The target was an acyltransferase from Cyanophyceae.

Target sequence: MKNRIINLLLPMIFGSRFAEFNITASTKLAFWRIQGGKKCVLKVGDFSTVRAFLSFEKSQSEITIGRQTYIGKCHLITSTRIFVGNNVLISWGVTIVDHDSHSISYSQRTQDIFDWKNGSKNWSNVVCKPIHISDKVWIGFNVIILKGVTIGEGAIVGAGSVVTKDVPAWTIVAGNPAKAIREIPENER

Starting minibinder: SDDEDEENLDAVAARALAFARENMGGTPPALLVALAILFAPRSPEVGRFFRNFVRDNYPDDYDRFLA

Structure prediction before any mutation:
């Protein structure tokens, strides 16, 4: 695998924004699509391709992506932690977001518009829960994955689905909200 | 497409390094300026990224070479 010359520059470009910025020589990263970053963590393993917009919305938030993983042109939006394992396929148009953006309580969210205009946001009442995408998962295009979801090893998420709950390993889910369609047979694992 | 752009990244980076050494002293800001210039016709999105980074972090080099 060729060493990417451009990867040698990335620590200089991102070093002040990230507490940890770890990629390998074989990583293909659309670094011009990285948004935000204040003491954040980005790790991307060997032989992975990441074309996504990676948005770090809260200080110290983290994205970790394993080896031999392909992430198409989509959005990973973190205020706490998004983990993507090894040998994962994530199609284009996907949205993965680990927080609710605002509180469901009107009295708690009513100040968010004013805080936003002042260049800040109060996160204290926003629910943030880490997302975990296990190894060998395939996420179809235009899928939405919401906060706190774990997608089990080898699971498949049908295109256009909205995942609101954990997905068991080796299970095909689809729909809005996503529901189990069937298990993947042992001989196809 | 994105695949073609990614393969071109290393070729452009190598040309930018050579350009910066030959014409601008080969400093890290010089390399970043060269990347901004060389990516502009090939991948405007990547070219803009480097142009903006130089503008924000190396304003003298931006004014001299990119403004």

All structures and changes in binding described here were predicted by computation, not measured.

## Variant 1

L9→M + E45→L + F53→A was expected to be a weaker binder than the starting template. M9 in helix 1 gained packing against target I6 and W32. In helix 3, however, L45 gave up glutamate's hydrogen bond to target W32 and salt bridge to R33, while A53 hardly reached target I13. Those losses probably outweighed the gain.

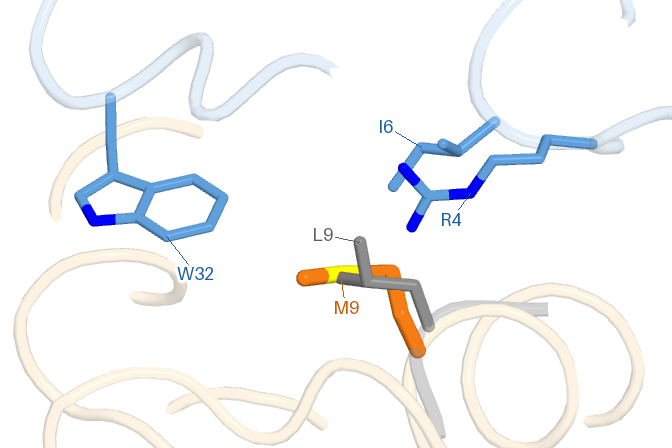
L9→M beside target R4, I6 and W32, with the old side chain gray, the new one orange and target residues blue. Here and below, any dashes link polar atoms that lie close in one sampled model; the text counts only contacts that most of the models share.

## Variant 2

D3→N + E45→L + F50→G was predicted to impair binding severely, and no reliable complex emerged. In the template, D3 and E45 paired with target R51 and R33, and F50 lay against target I13 and F31. Removing two charges and an aromatic ring may have cost too many anchors.

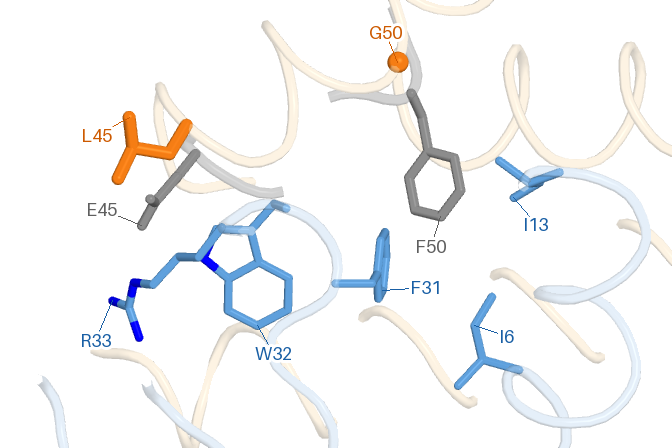
E45→L + F50→G with target I13, F31, W32 and R33.

## Variant 3

The predicted effect of D2→E + D10→E + A14→V was strongly negative, with no dependable pose. Binder D2 had paired with target R33 and R51, D10 had held target R4 and the I5 backbone, and A14 had no steady contact. Both acids kept their charge, so side-chain length or the added bulk at 14 may have mattered.

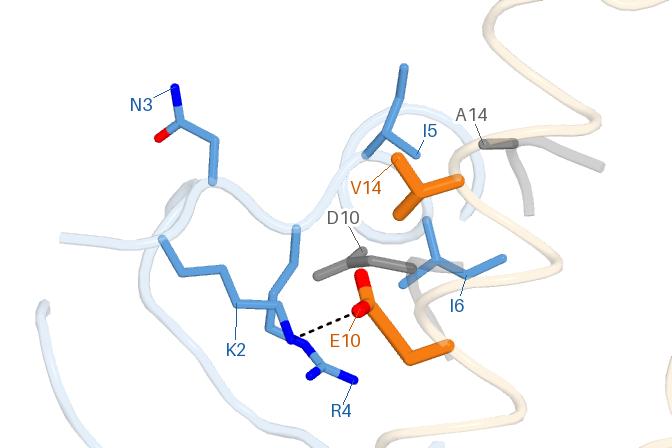
D10→E + A14→V near target R4, I5 and I6.

## Variant 4

A13→L + E45→F + V46→I was inferior by the score. L13 packed against target I5 and I6, which alanine had only grazed, and I46 stayed on target W32. But F45 merely brushed W32 and lost glutamate's polar contacts, and binder D10 lost its salt bridge to target R4. The extra hydrophobic contact apparently did not compensate.

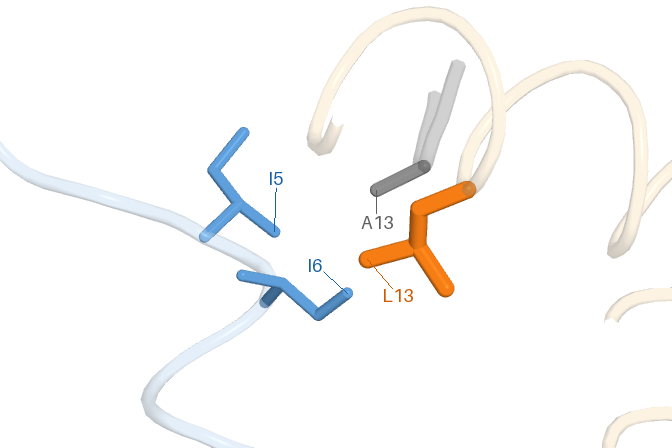
A13→L beside target I5 and I6.

## Variant 5

D10→E + A13→Y + F49→Y was expected to be a much weaker binder, and its placement was uncertain. Binder F49 had nestled among target I13, F14, F31 and W32, where a hydroxyl could be costly to bury. The longer acid at 10 or the large ring at 13 could also have disturbed the fit near target I5.

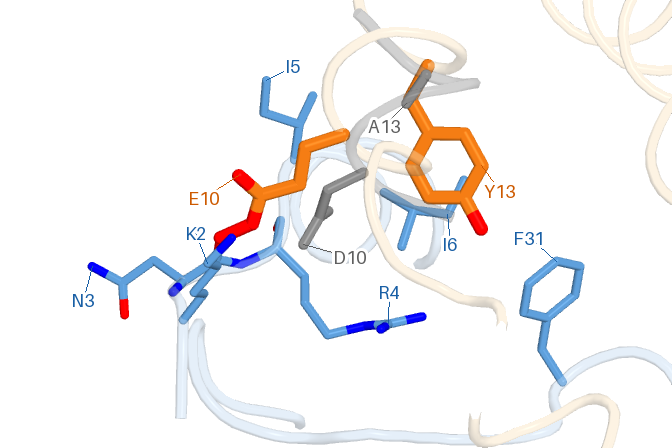
D10→E + A13→Y near target R4, I5 and I6.

## Variant 6

For F49→Y + F53→W + Y58→V, the predicted effect was strongly negative. No trustworthy complex was found. Both phenylalanines had touched target I13, so enlarging them may have crowded that patch. Binder Y58 had no steady target contact.

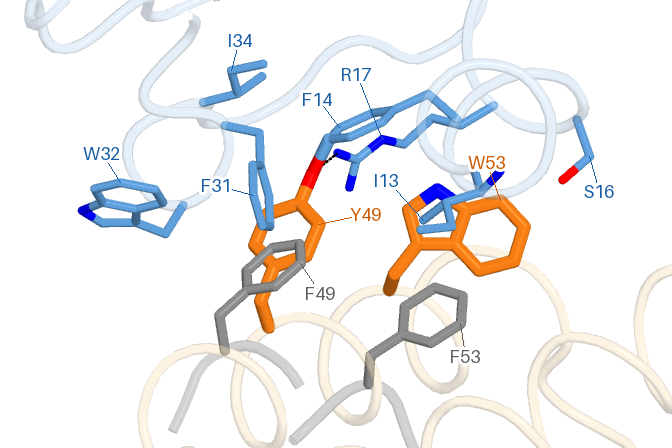
F49→Y + F53→W with target I13, F14, F31 and W32.

## Variant 7

L35→Q + F49→W + F50→I was predicted to impair binding greatly, leaving the pose unresolved. Binder L35 had only skimmed target L9, whereas F49 and F50 both packed against target I13 and F31. A larger ring and a branched chain stayed hydrophobic but perhaps had the wrong shapes.

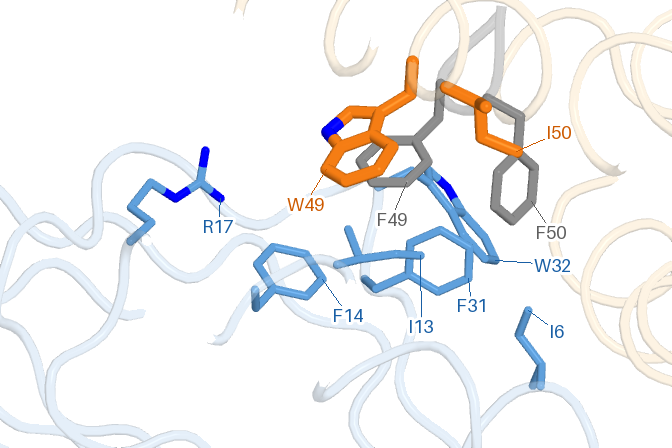
F49→W + F50→I with target I13, F14, F31 and W32.

## Variant 8

D3→Y + V46→M + F53→I was far inferior by the score and could not be placed reliably. It removed the acid paired with target R51 and reshaped the side chains facing target W32 and I13. Any of the three could have been responsible.

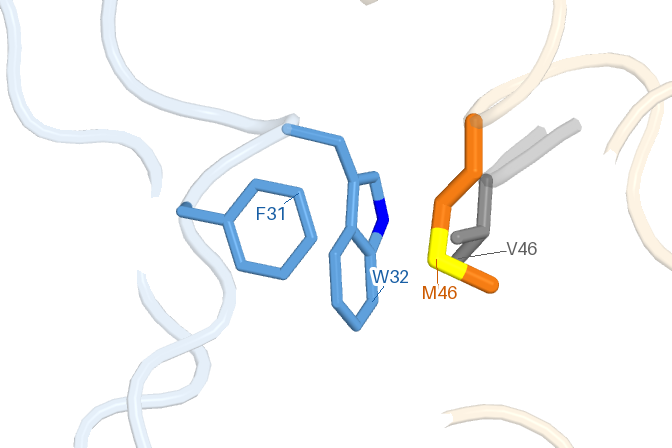
V46→M beside target F31 and W32.

## Variant 9

L9→I + L32→F + V46→I was expected to be a stronger binder and became the template. I9 packed against target I6 and W32, where leucine had only grazed R4 and W32. F32 in helix 2 kept target M12 and I13 as partners, and I46 kept W32. Modest hydrophobic changes plausibly tightened the fit while sparing the acids and the helix 3 rings.

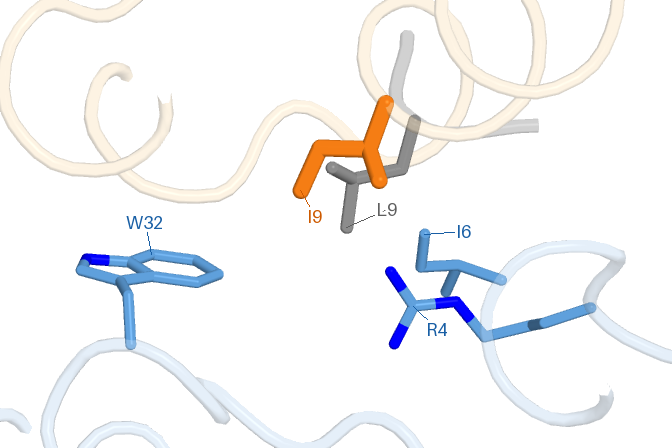
L9→I with target R4, I6 and W32.

## Variant 10

R15→E + E22→K + F65→Y left predicted binding essentially unchanged, and the template was kept. None of these positions touched the target steadily before or after. Binder A13 gained packing against target I5, without evident benefit.

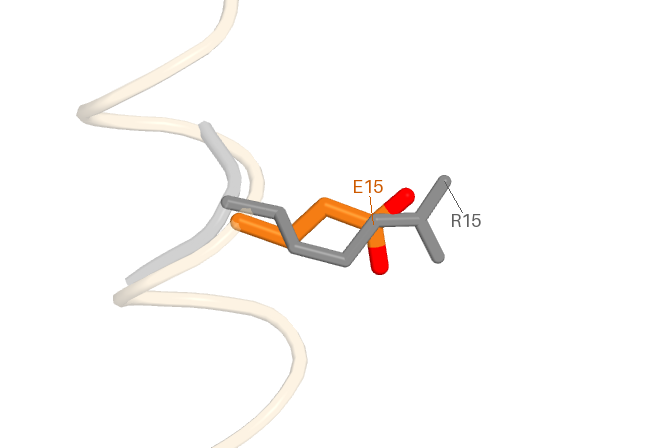
R15→E, with no target residue close enough to draw.

## Variant 11

The predicted effect of E6→A + F32→I + F50→V was sharply negative, with no credible pose. Binder E6 had packed against target K28 and formed a salt bridge with it. Losing that acid while shrinking both rings beside target I13 probably weakened polar and hydrophobic contacts together.

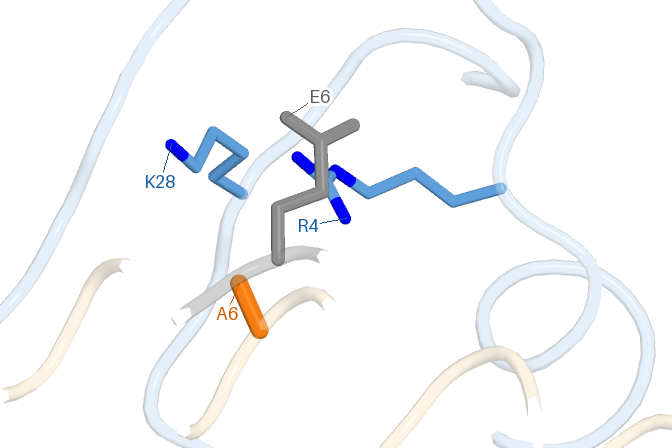
E6→A near target R4 and K28.

## Variant 12

S1→E + D10→G + F32→I was expected to be a far weaker binder. G10 lost aspartate's packing against target R4 and its hydrogen bonds to the I5 and I6 backbone. I32 retained target M12 but lost I13, and position 1 still had no steady contact. New packing by binder A13 and L35 on target I5 and I6 seemingly could not make up the difference.

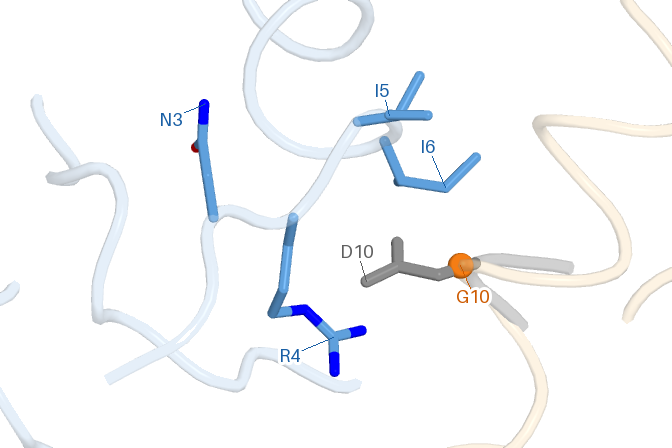
D10→G with target R4, I5 and I6.

## Variant 13

D10→E + E45→N + F49→N was predicted to impair binding heavily and gave no reliable complex. It altered the hydrogen bonding to the target's I5 and I6 backbone and to W32. It also put a small polar group at 49 amid the target's hydrophobic cluster, probably a poor match.

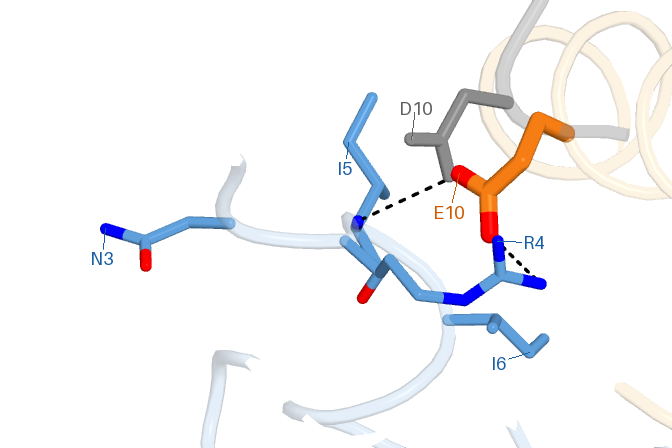
D10→E beside target R4, I5 and I6.

## Variant 14

I9→A + D10→E + I46→L was much inferior by the score, with an uncertain pose. Alanine was probably too short to replace I9 against target I6 and W32, and L46 reshaped another contact with W32. Every variant with D10→E had fared badly, suggesting that aspartate's shorter reach suited the target backbone, though that mutation was never tested alone.

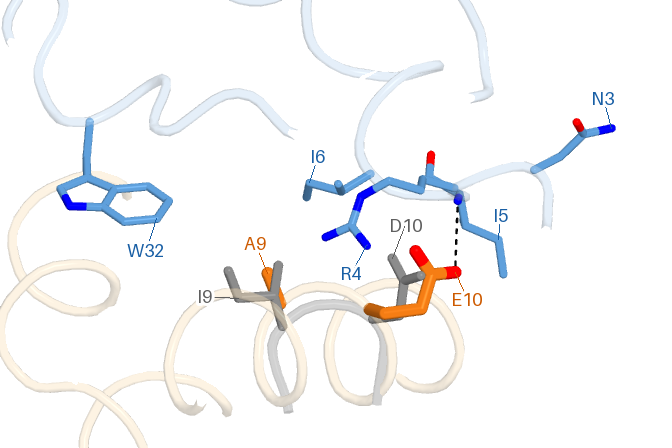
I9→A + D10→E with target R4, I5, I6 and W32.

## Variant 15

E4→D + A13→F + F50→M had a large negative predicted effect. F13 reached target I5, I6 and L9, but M50 lost the phenylalanine's contacts with target I13 and F31. Target L9 also exchanged binder L31 for F32 as a partner, while position 4 stayed out of contact. Gains at 13 apparently could not offset losses elsewhere.

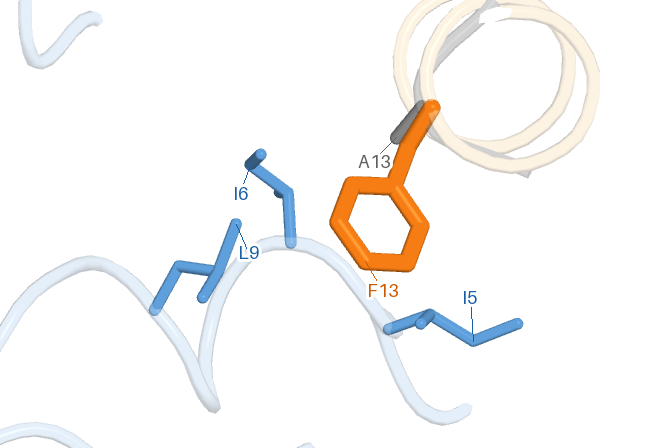
A13→F beside target I5, I6 and L9.

## Variant 16

N23→H + P28→L + D61→E was predicted to improve binding and became the template. L28 in helix 2 packed against target M12, which proline had only just reached. Positions 23 and 61 made no steady contacts, so the fuller hydrophobic contact was the likeliest explanation, although it was not isolated.

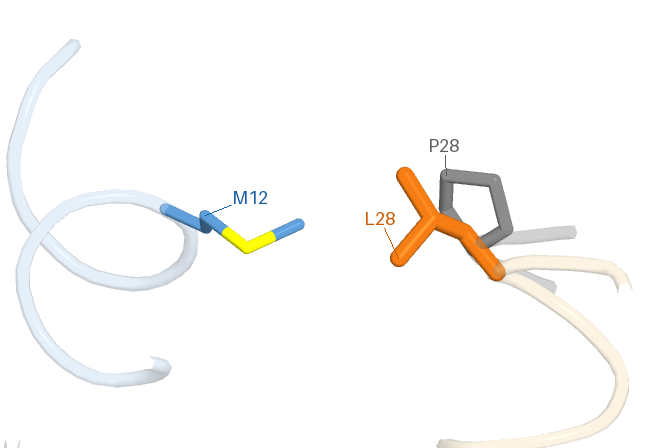
P28→L beside target M12.

## Variant 17

L28→V + L31→M + I46→L was expected to be a considerably weaker binder. M31 moved from target L9 to M12, while V28 still touched M12 and L46 still touched target F31 and W32. Binder D10 even regained its salt bridge to target R4. Losing the L9 contact may have hurt, but the contacts did not explain so large a drop.

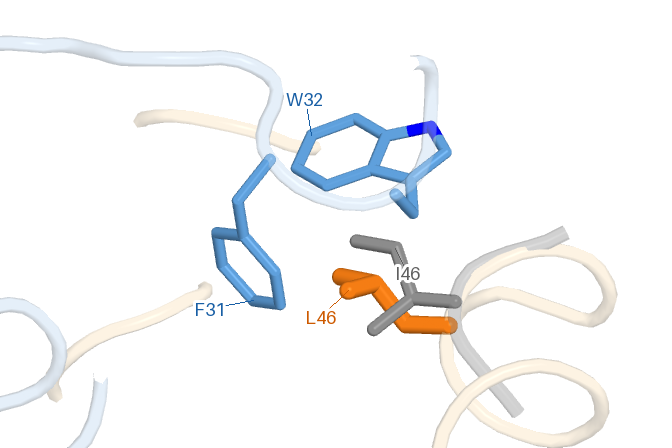
I46→L with target F31 and W32.

## Variant 18

E4→L + N8→Q + I37→E was superior by the score and was carried forward. None of the three touched the target steadily. Elsewhere, binder E6 and D10 gained salt bridges to target R51 and R4, and A13 packed against I5. Binder D3 and E45 lost their bridges to target R51 and R33, and D10 lost its hydrogen bond to the I5 backbone. The effect seemed indirect, and these exchanges did not clearly explain it.

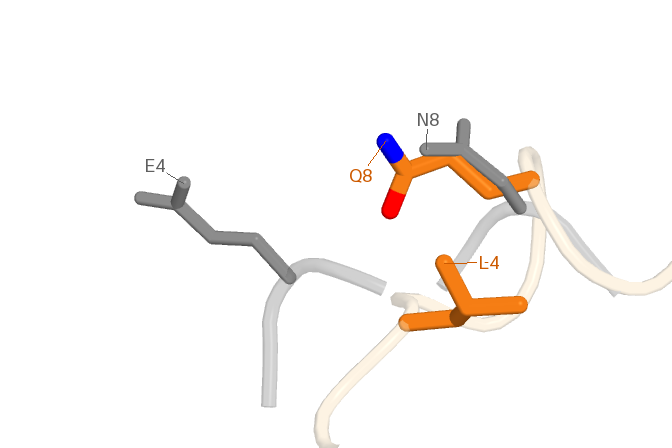
E4→L + N8→Q, with the old binder laid onto the new pose and no target residue close enough to draw.

## What the predictions favored

The best design combined the mutations of variants 9, 16 and 18. It had a confidently modelled interface and was expected to be a much stronger binder than the start.

Final sequence: SDDLDEEQIDAVAARALAFAREHMGGTLPALFVALAELFAPRSPEIGRFFRNFVRDNYPDEYDRFLA

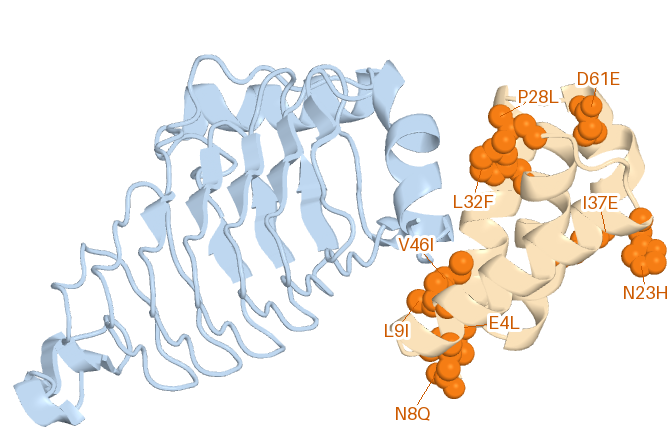
The final complex, with the target pale blue, the binder pale orange and side chains that differ from the start as orange spheres.

The predictions favored close hydrophobic packing over the target's helical residues. Binder F49 contacted target I13, F14, F31 and W32, supported by F50 on F31 and F53 on I13. Binder F32 covered target L9, M12 and I13, flanked by leucines at 28 and 31. Isoleucines at 9 and 46 packed against target W32, and A13 and L17 met target I5.

Around that patch, they favored acids: binder D3 for target R33 and K73, E6 for R51, D10 for R4, and E45 as a hydrogen-bond partner for W32. Individual salt bridges shifted between designs, so keeping the acids appeared more important than any one pairing.

The changes to avoid were replacing the phenylalanines at 49, 50 or 53, shrinking F32, altering D10 or E45, and putting leucine at 46. Larger residues at 13 added contacts but never appeared in an improved variant. Because mutations always came in groups, these were patterns across variants rather than proven effects of single residues.